Design review of an antibody Fv against a DUF3107 domain-containing protein

The starting design is an antibody Fv modelled against a DUF3107 domain-containing protein from an Actinomycetes bacterium. All structures and binding outcomes here are computed predictions, not measurements.

Target: MAEDNDRIRMELAFDGGQIISALVNAAAADDLEKALSGSPDGVFTLDADDGSFVIPLRRVVYVKRFSREMQIGFAGSLS

Starting design: VH: EVQLQQSGPELVKPGASVKMSCKASGYISSPPYNHWVKQKPGQGLEWIGYINLQNGEAKYNEKFKGKATLTSDKSSSTAYMELSSLTSEDSAVYYCARSSTMHYWGQGTLVTVSA VL: DIVMTQSPATLSVTPGDRVSLSCRASQSIEDELHWYRQKSHESPRLLIKYASSRASGIPSRFSGSGSGSDFTLSINSVEPEDVGVYYCQNSYEDPQTFGSGTKLEIK

Computed backbone of the complex, before any changes:
Amino acid sequence: MAEDNDRIRMELAFDGGQIISALVNAAAADDLEKALSGSPDGVFTLDADDGSFVIPLRRVVYVKRFSREMQIGFAGSLS
Amino acid sequence: EVQLQQSGPELVKPGASVKMSCKASGYISSPPYNHWVKQKPGQGLEWIGYINLQNGEAKYNEKFKGKATLTSDKSSSTAYMELSSLTSEDSAVYYCARSSTMHYWGQGTLVTVSA
Amino acid sequence: DIVMTQSPATLSVTPGDRVSLSCRASQSIEDELHWYRQKSHESPRLLIKYASSRASGIPSRFSGSGSGSDFTLSINSVEPEDVGVYYCQNSYEDPQTFGSGTKLEIK
């Protein structure tokens, strides 16, 4: 019997240069990407292992998802 | 882990209405997009629409406008679908599915419309 | 409405066969194509999202390819538990639409 253990690391970049990293449910990440499509207005609540992010969608420059089992803490974060 | 529990089967007469539920359980809030899908016995899948539990916004397949009404209760992470003016063509299993990629599926609610 | 055309309607195979299931959209849907398997008396299960991304827990023998309007689900070596009906689904625009399905059976 398959279990859904699909937590992935996601990075979100904001227009001020800030980057956040969070472990999130892959299905919730898909819904964030859907919310960003079209004409994104308002906020999206993204639940992560360590809390919830209330994300102003118009401030997001890009999102990136990573394979959870292979890599943690990629180099290349913007400071 | 998100699990979807749908309300039990309904045996109803033509012309009646039914309202079914789809509740997500778990410690963490579920993805907000909740889809509804119809499947008649031995047939394929037909998309009814979705509701966004975070803002209450619903989108419908035009074929189901006037037939299906989608509502939600954000605080309980529960989505509802009401089917009105039932006919034998509405006899089917109705699934709920969560996330825009329909990653989580409920067990289905059987609706049987019989005179 | 975007029409999703699946072929073949039924595919009878021997365990170990490599199979390909076709899905065509009536217009470009970019990569907004998802694949599901429904076993008898069960809910559908997501296999592939966004044309080529395998969902969590799905065996590596399943893969998806294509973009635009032509998509393929491949099963590298069919196993008996792969019996079921396979659906593709458009999420590019509303109404989201499913294909009519490909029934995979073991002969």

Numbering runs sequentially along each chain. Heavy-chain CDR-H1 and CDR-H3 meet a target helix bearing Ala27, Asp30, Asp31 and Lys34, while heavy-chain Ser29, Pro32 and Gln54 reach a target strand at Asp47, Phe44 and Thr45, respectively. Light-chain Lys49 forms a salt bridge with target Asp30.

Introducing heavy-chain Ser29Tyr is predicted to lower binding sharply. The serine hydrogen-bonds to target Asp47, whereas the variant cannot be placed reliably on the target. A rigid aromatic ring may fit poorly beside this strand.

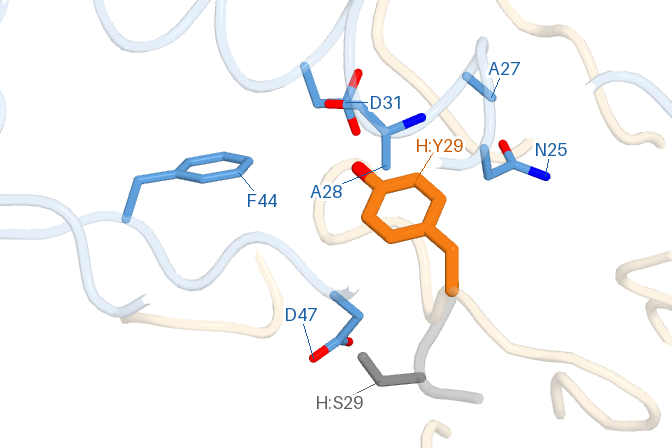
Heavy-chain Ser29Tyr is overlaid on the earlier pose, with the old side chain gray, the new one orange and target residues, including Asp47, blue. Dashes in these pictures mark polar contacts in a single prediction; the discussion ignores those that don't recur across predictions.

My read on heavy-chain Tyr50Glu/Ser99Leu is a large loss in predicted affinity. Tyr50, in CDR-H2, only grazes target Lys34, but Ser99, in CDR-H3, hydrogen-bonds to target Asp31 and the Ala27 backbone. The variant has no dependable pose. Leucine's lack of a hydroxyl could be responsible, though neither swap is tested alone.

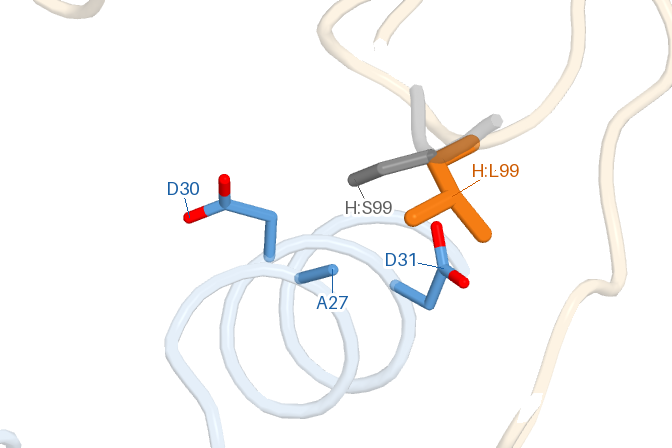
Heavy-chain Ser99Leu is shown with target Ala27, Asp30 and Asp31.

Engineered into the starting design, light-chain Ser56Lys tightens predicted binding. This CDR-L2 serine rests against target Asp6, and the longer lysine also reaches Asn5 in the same loop. Extra reach and a positive charge near an acid plausibly help. The swap is carried forward.

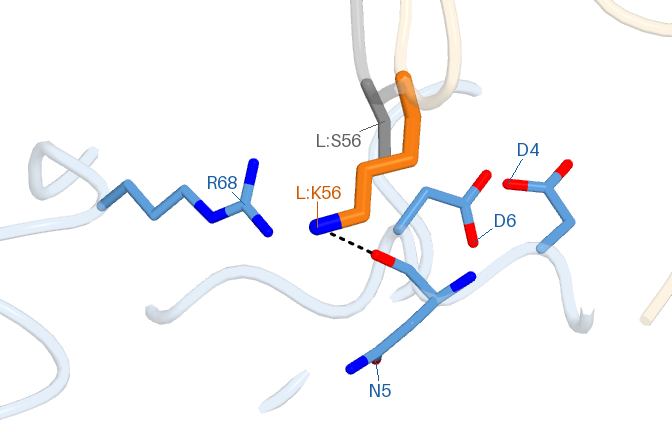
Light-chain Ser56Lys is shown with target Asn5 and Asp6.

Following heavy-chain Pro31Ile, the binder is expected to bind about as strongly as before. Isoleucine keeps proline's contacts with target Ala27 and Ala28 but loses Asp31. The pose shifts and heavy-chain Ser29 and Ser30 rearrange along the target strand, perhaps balancing losses with gains. Proline stays.

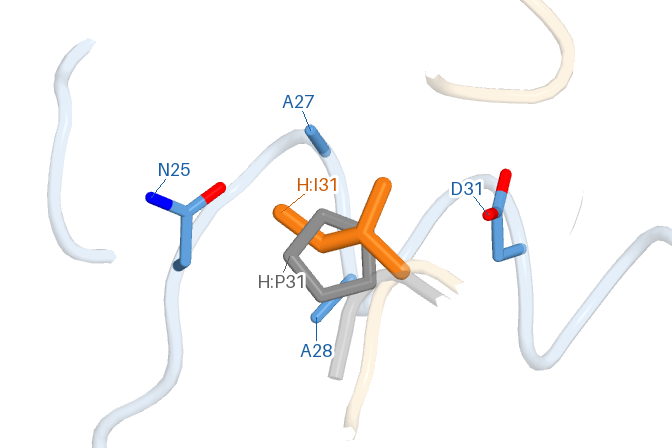
Heavy-chain Pro31Ile is shown with target Ala27, Ala28 and Asp31.

Carrying heavy-chain Pro31Leu/Ser100Lys and light-chain Tyr50Ser, the binder is predicted to bind far worse than the best design so far. Heavy-chain Pro31 lies against the target helix, Ser100 hydrogen-bonds to target Asp31 beside Lys34, and light-chain Tyr50 skims target Asp30. No convincing pose emerges. The new lysine might crowd or repel target Lys34, but the swaps cannot be separated.

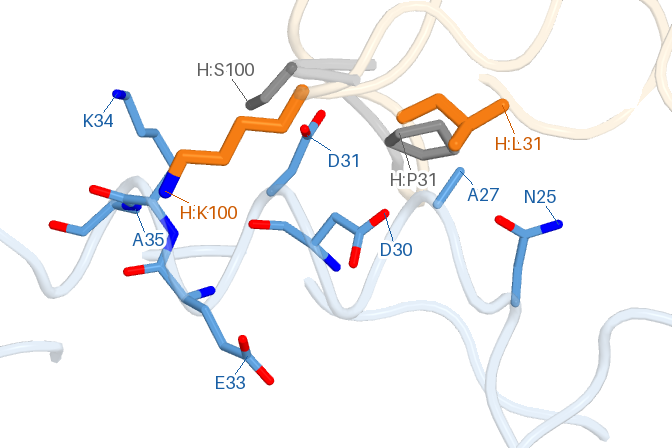
Heavy-chain Pro31Leu/Ser100Lys is overlaid on the earlier pose near target Ala27, Asp31 and Lys34.

Introducing heavy-chain Ser30Tyr/Tyr104Val is predicted to lower binding greatly. Ser30 touches target Phe44 and hydrogen-bonds with Asp47, while Tyr104 hydrogen-bonds to target Asn25 and touches Ala27. The variant's placement is uncertain, so added bulk at the strand and lost reach in CDR-H3 both remain possible causes.

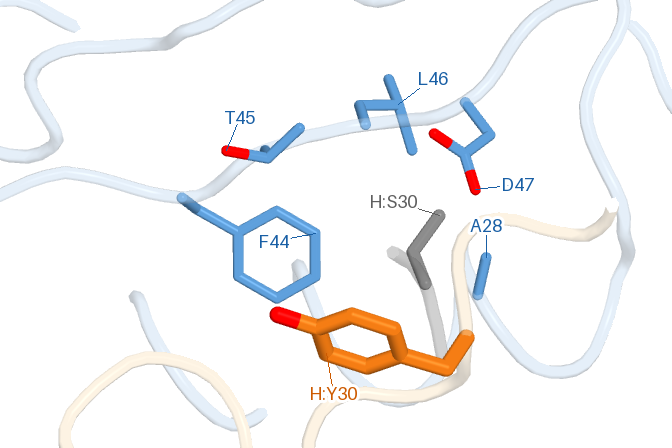
Heavy-chain Ser30Tyr is overlaid on the earlier pose near target Phe44 and Asp47.

For heavy-chain Ser29Asn/Ser30Asp, my read is a steep drop in computed affinity. Both serines hydrogen-bond with target Asp47, partly through backbone atoms, and the variant finds no trustworthy pose. Placing an aspartate next to that acid may cause repulsion.

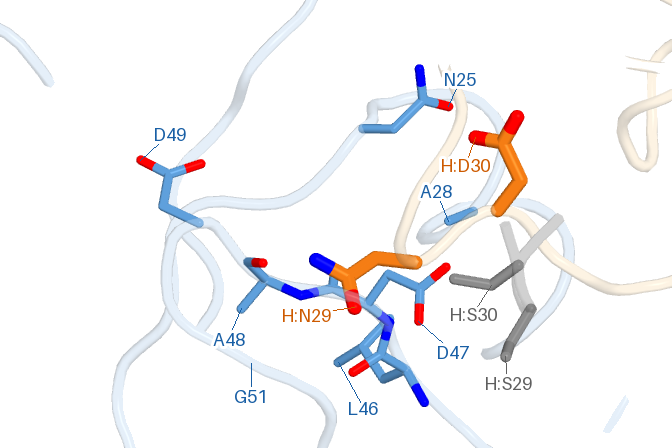
Heavy-chain Ser29Asn/Ser30Asp is overlaid on the earlier pose near target Asp47 and Asp49.

Built into the best design so far, light-chain Tyr50His roughly preserves predicted binding. Either ring only brushes target Asp30, which probably leaves little to gain or lose. Tyrosine stays.

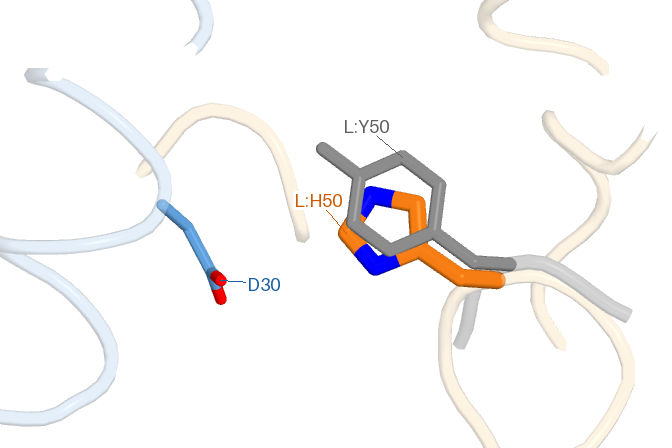
Light-chain Tyr50His is shown with target Asp30.

Following heavy-chain Ser29Arg and light-chain Gln96Glu, the binder is expected to bind more strongly. Arginine keeps serine's contact with target Thr45 and its backbone hydrogen bond to Asp47, adding a salt bridge to that aspartate and a hydrogen bond to target Ser52. In CDR-L3, where glutamine has no steady partner, glutamate pairs with target Lys34. Both swaps complement a target charge, so either or both could explain the gain. Both are kept.

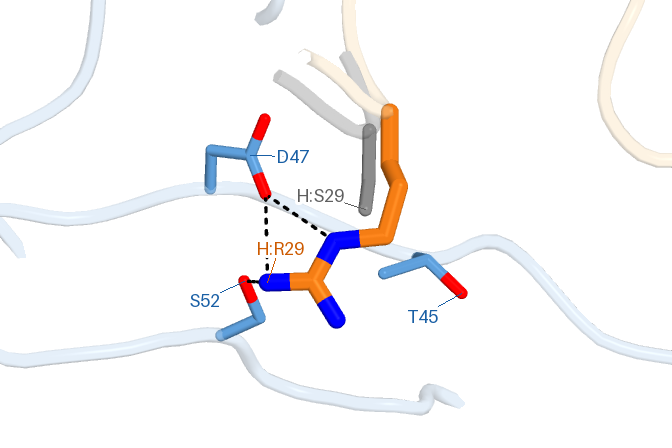
Heavy-chain Ser29Arg is shown with target Thr45, Asp47 and Ser52.

Carrying heavy-chain Ser30Tyr/Pro32Thr/Tyr50Leu, the binder is modelled as binding far worse. Tyr30 touches target Asp47 but loses serine's hydrogen bonds there and its Phe44 contact. Thr32 keeps proline's contacts and adds a backbone hydrogen bond to target Asp31, while Leu50 scarcely reaches target Lys34, which tyrosine lies against. The pose shifts, and heavy-chain Arg29 loses some strand contacts. A second poor result with Tyr30 casts suspicion on it without isolating it.

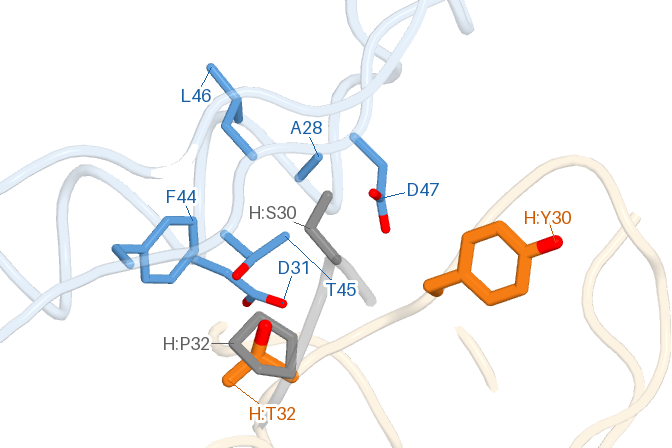
Heavy-chain Ser30Tyr/Pro32Thr is shown with target Asp31, Phe44 and Asp47.

Introducing heavy-chain Pro32Ala/Ser100Ala and light-chain Asp31Ser is predicted to raise binding. Ala32 gives up target Phe44 but, unlike proline, has a backbone NH to donate, and gains a hydrogen bond to target Asp31. Ala100 loses serine's side-chain bond to that aspartate, keeps the backbone one, and touches target Asp30 as well as Lys34. Light-chain position 31 makes no steady contact either way. Elsewhere, heavy-chain Tyr33 gains a hydrogen bond to the target Ala35 backbone and heavy-chain Gln54 picks up target Phe44, while heavy-chain Arg29 and Ser30 shed some strand contacts. A better fit to the helix may explain the result. All three swaps are carried forward.

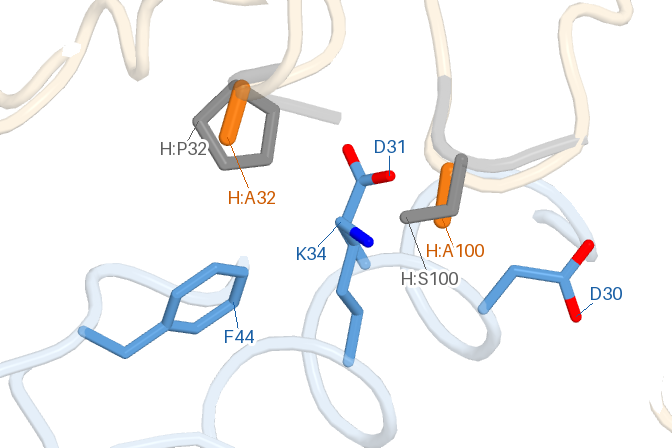
Heavy-chain Pro32Ala/Ser100Ala is shown with target Asp30, Asp31, Lys34 and Phe44.

My read on heavy-chain Tyr50Gly/Tyr104Phe is a loss in predicted affinity. Glycine abandons tyrosine's contact with target Lys34, whereas phenylalanine still meets target Ala27. The pose shifts, bringing light-chain Lys56 into a salt bridge with target Asp6. Losing the ring beside target Lys34 may outweigh that gain.

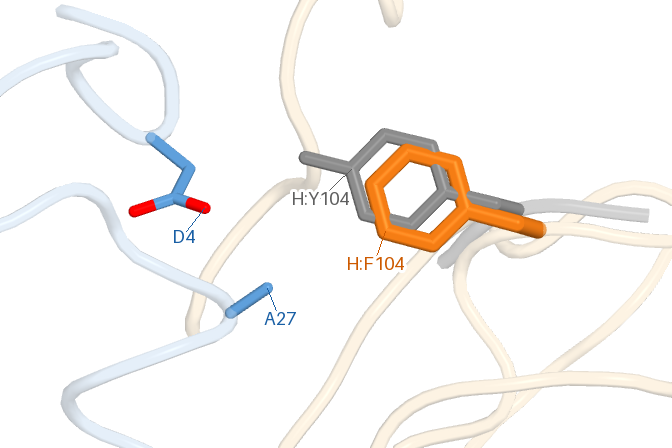
Heavy-chain Tyr104Phe is shown with target Asp4 and Ala27.

Engineered into the best design so far, heavy-chain Arg29Gly/Ser99Ile greatly loosens predicted binding. Glycine retains little of arginine's contact with target Asp47, although heavy-chain Ser30 gains hydrogen bonds there. Isoleucine keeps serine's contact with target Ala27 and also presses against Asp31. Losing arginine, or covering a carboxylate with a nonpolar group, could each be costly.

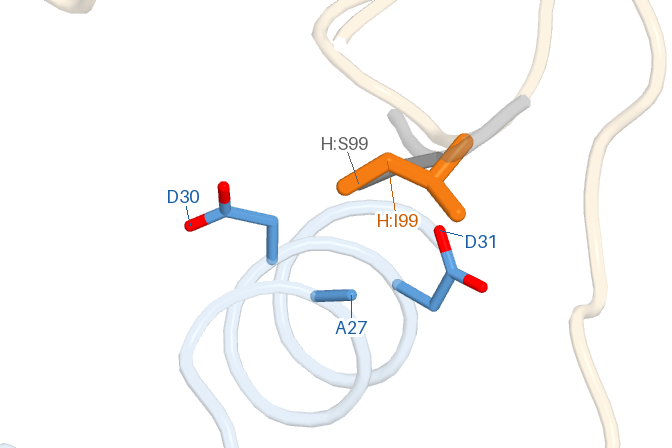
Heavy-chain Ser99Ile is shown with target Ala27, Asp30 and Asp31.

Following heavy-chain Tyr27His and light-chain Tyr50Met, the binder is expected to bind much as before. Heavy-chain position 27 has no steady contact with either side chain. Methionine loses tyrosine's contact with target Asp30 and the pose shifts, suggesting that this contact is dispensable. Neither swap is kept.

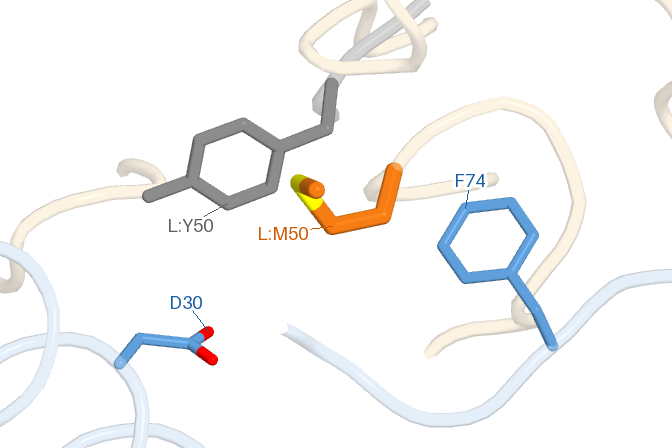
Light-chain Tyr50Met is shown with target Asp30 and Phe74.

Carrying heavy-chain Pro31Thr/Tyr33Lys, the binder is predicted to bind far worse than the best design so far. Pro31 now only grazes target Asp31, but Tyr33 lies across target Asp31 and Lys34 and hydrogen-bonds to the Ala35 backbone. The variant cannot be positioned with confidence. Trading that ring for a positive charge near target Lys34 seems the likelier cause.

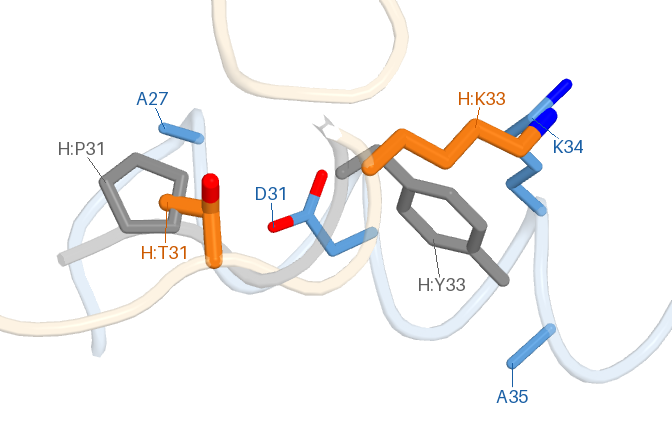
Heavy-chain Pro31Thr/Tyr33Lys is overlaid on the earlier pose near target Asp31, Lys34 and Ala35.

The best design overall carries heavy-chain Ser29Arg/Pro32Ala/Ser100Ala and light-chain Asp31Ser/Ser56Lys/Gln96Glu. Its predicted binding is far better than the starting design's, with moderate confidence in the modelled interface.

Final design: VH: EVQLQQSGPELVKPGASVKMSCKASGYIRSPAYNHWVKQKPGQGLEWIGYINLQNGEAKYNEKFKGKATLTSDKSSSTAYMELSSLTSEDSAVYYCARSATMHYWGQGTLVTVSA VL: DIVMTQSPATLSVTPGDRVSLSCRASQSIESELHWYRQKSHESPRLLIKYASSRAKGIPSRFSGSGSGSDFTLSINSVEPEDVGVYYCQNSYEDPETFGSGTKLEIK

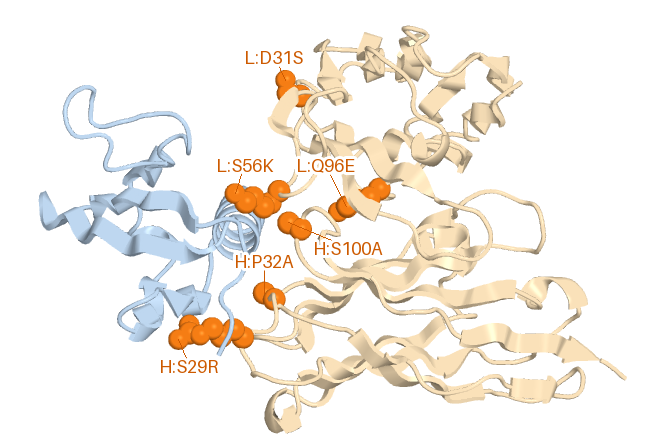
The final complex is shown with the target pale blue, the binder pale orange and side chains that differ from the start as orange spheres.

The predictions favor a binder that fits the target helix closely and complements the surrounding charges. Small heavy-chain residues at 32 and 100 offer backbone hydrogen bonds to target Asp31, heavy-chain Ser99 sits against target Ala27, and heavy-chain Tyr33 and Tyr50 lie against target Lys34, which pairs with light-chain Glu96. Target Asp30 takes a hydrogen bond from heavy-chain Thr101 and a salt bridge from light-chain Lys49. Long basic side chains appear to suit heavy-chain 29 and light-chain 56, near target Asp47 and Asp6, while light-chain 50 tolerates histidine or methionine.

The predictions disfavor tyrosine at heavy-chain 29. On the weaker evidence of combined swaps, they also argue against several other heavy-chain changes: a ring or acid at 30, a bulky nonpolar residue at 99, lysine at 33 or 100, and removal of the ring at 50.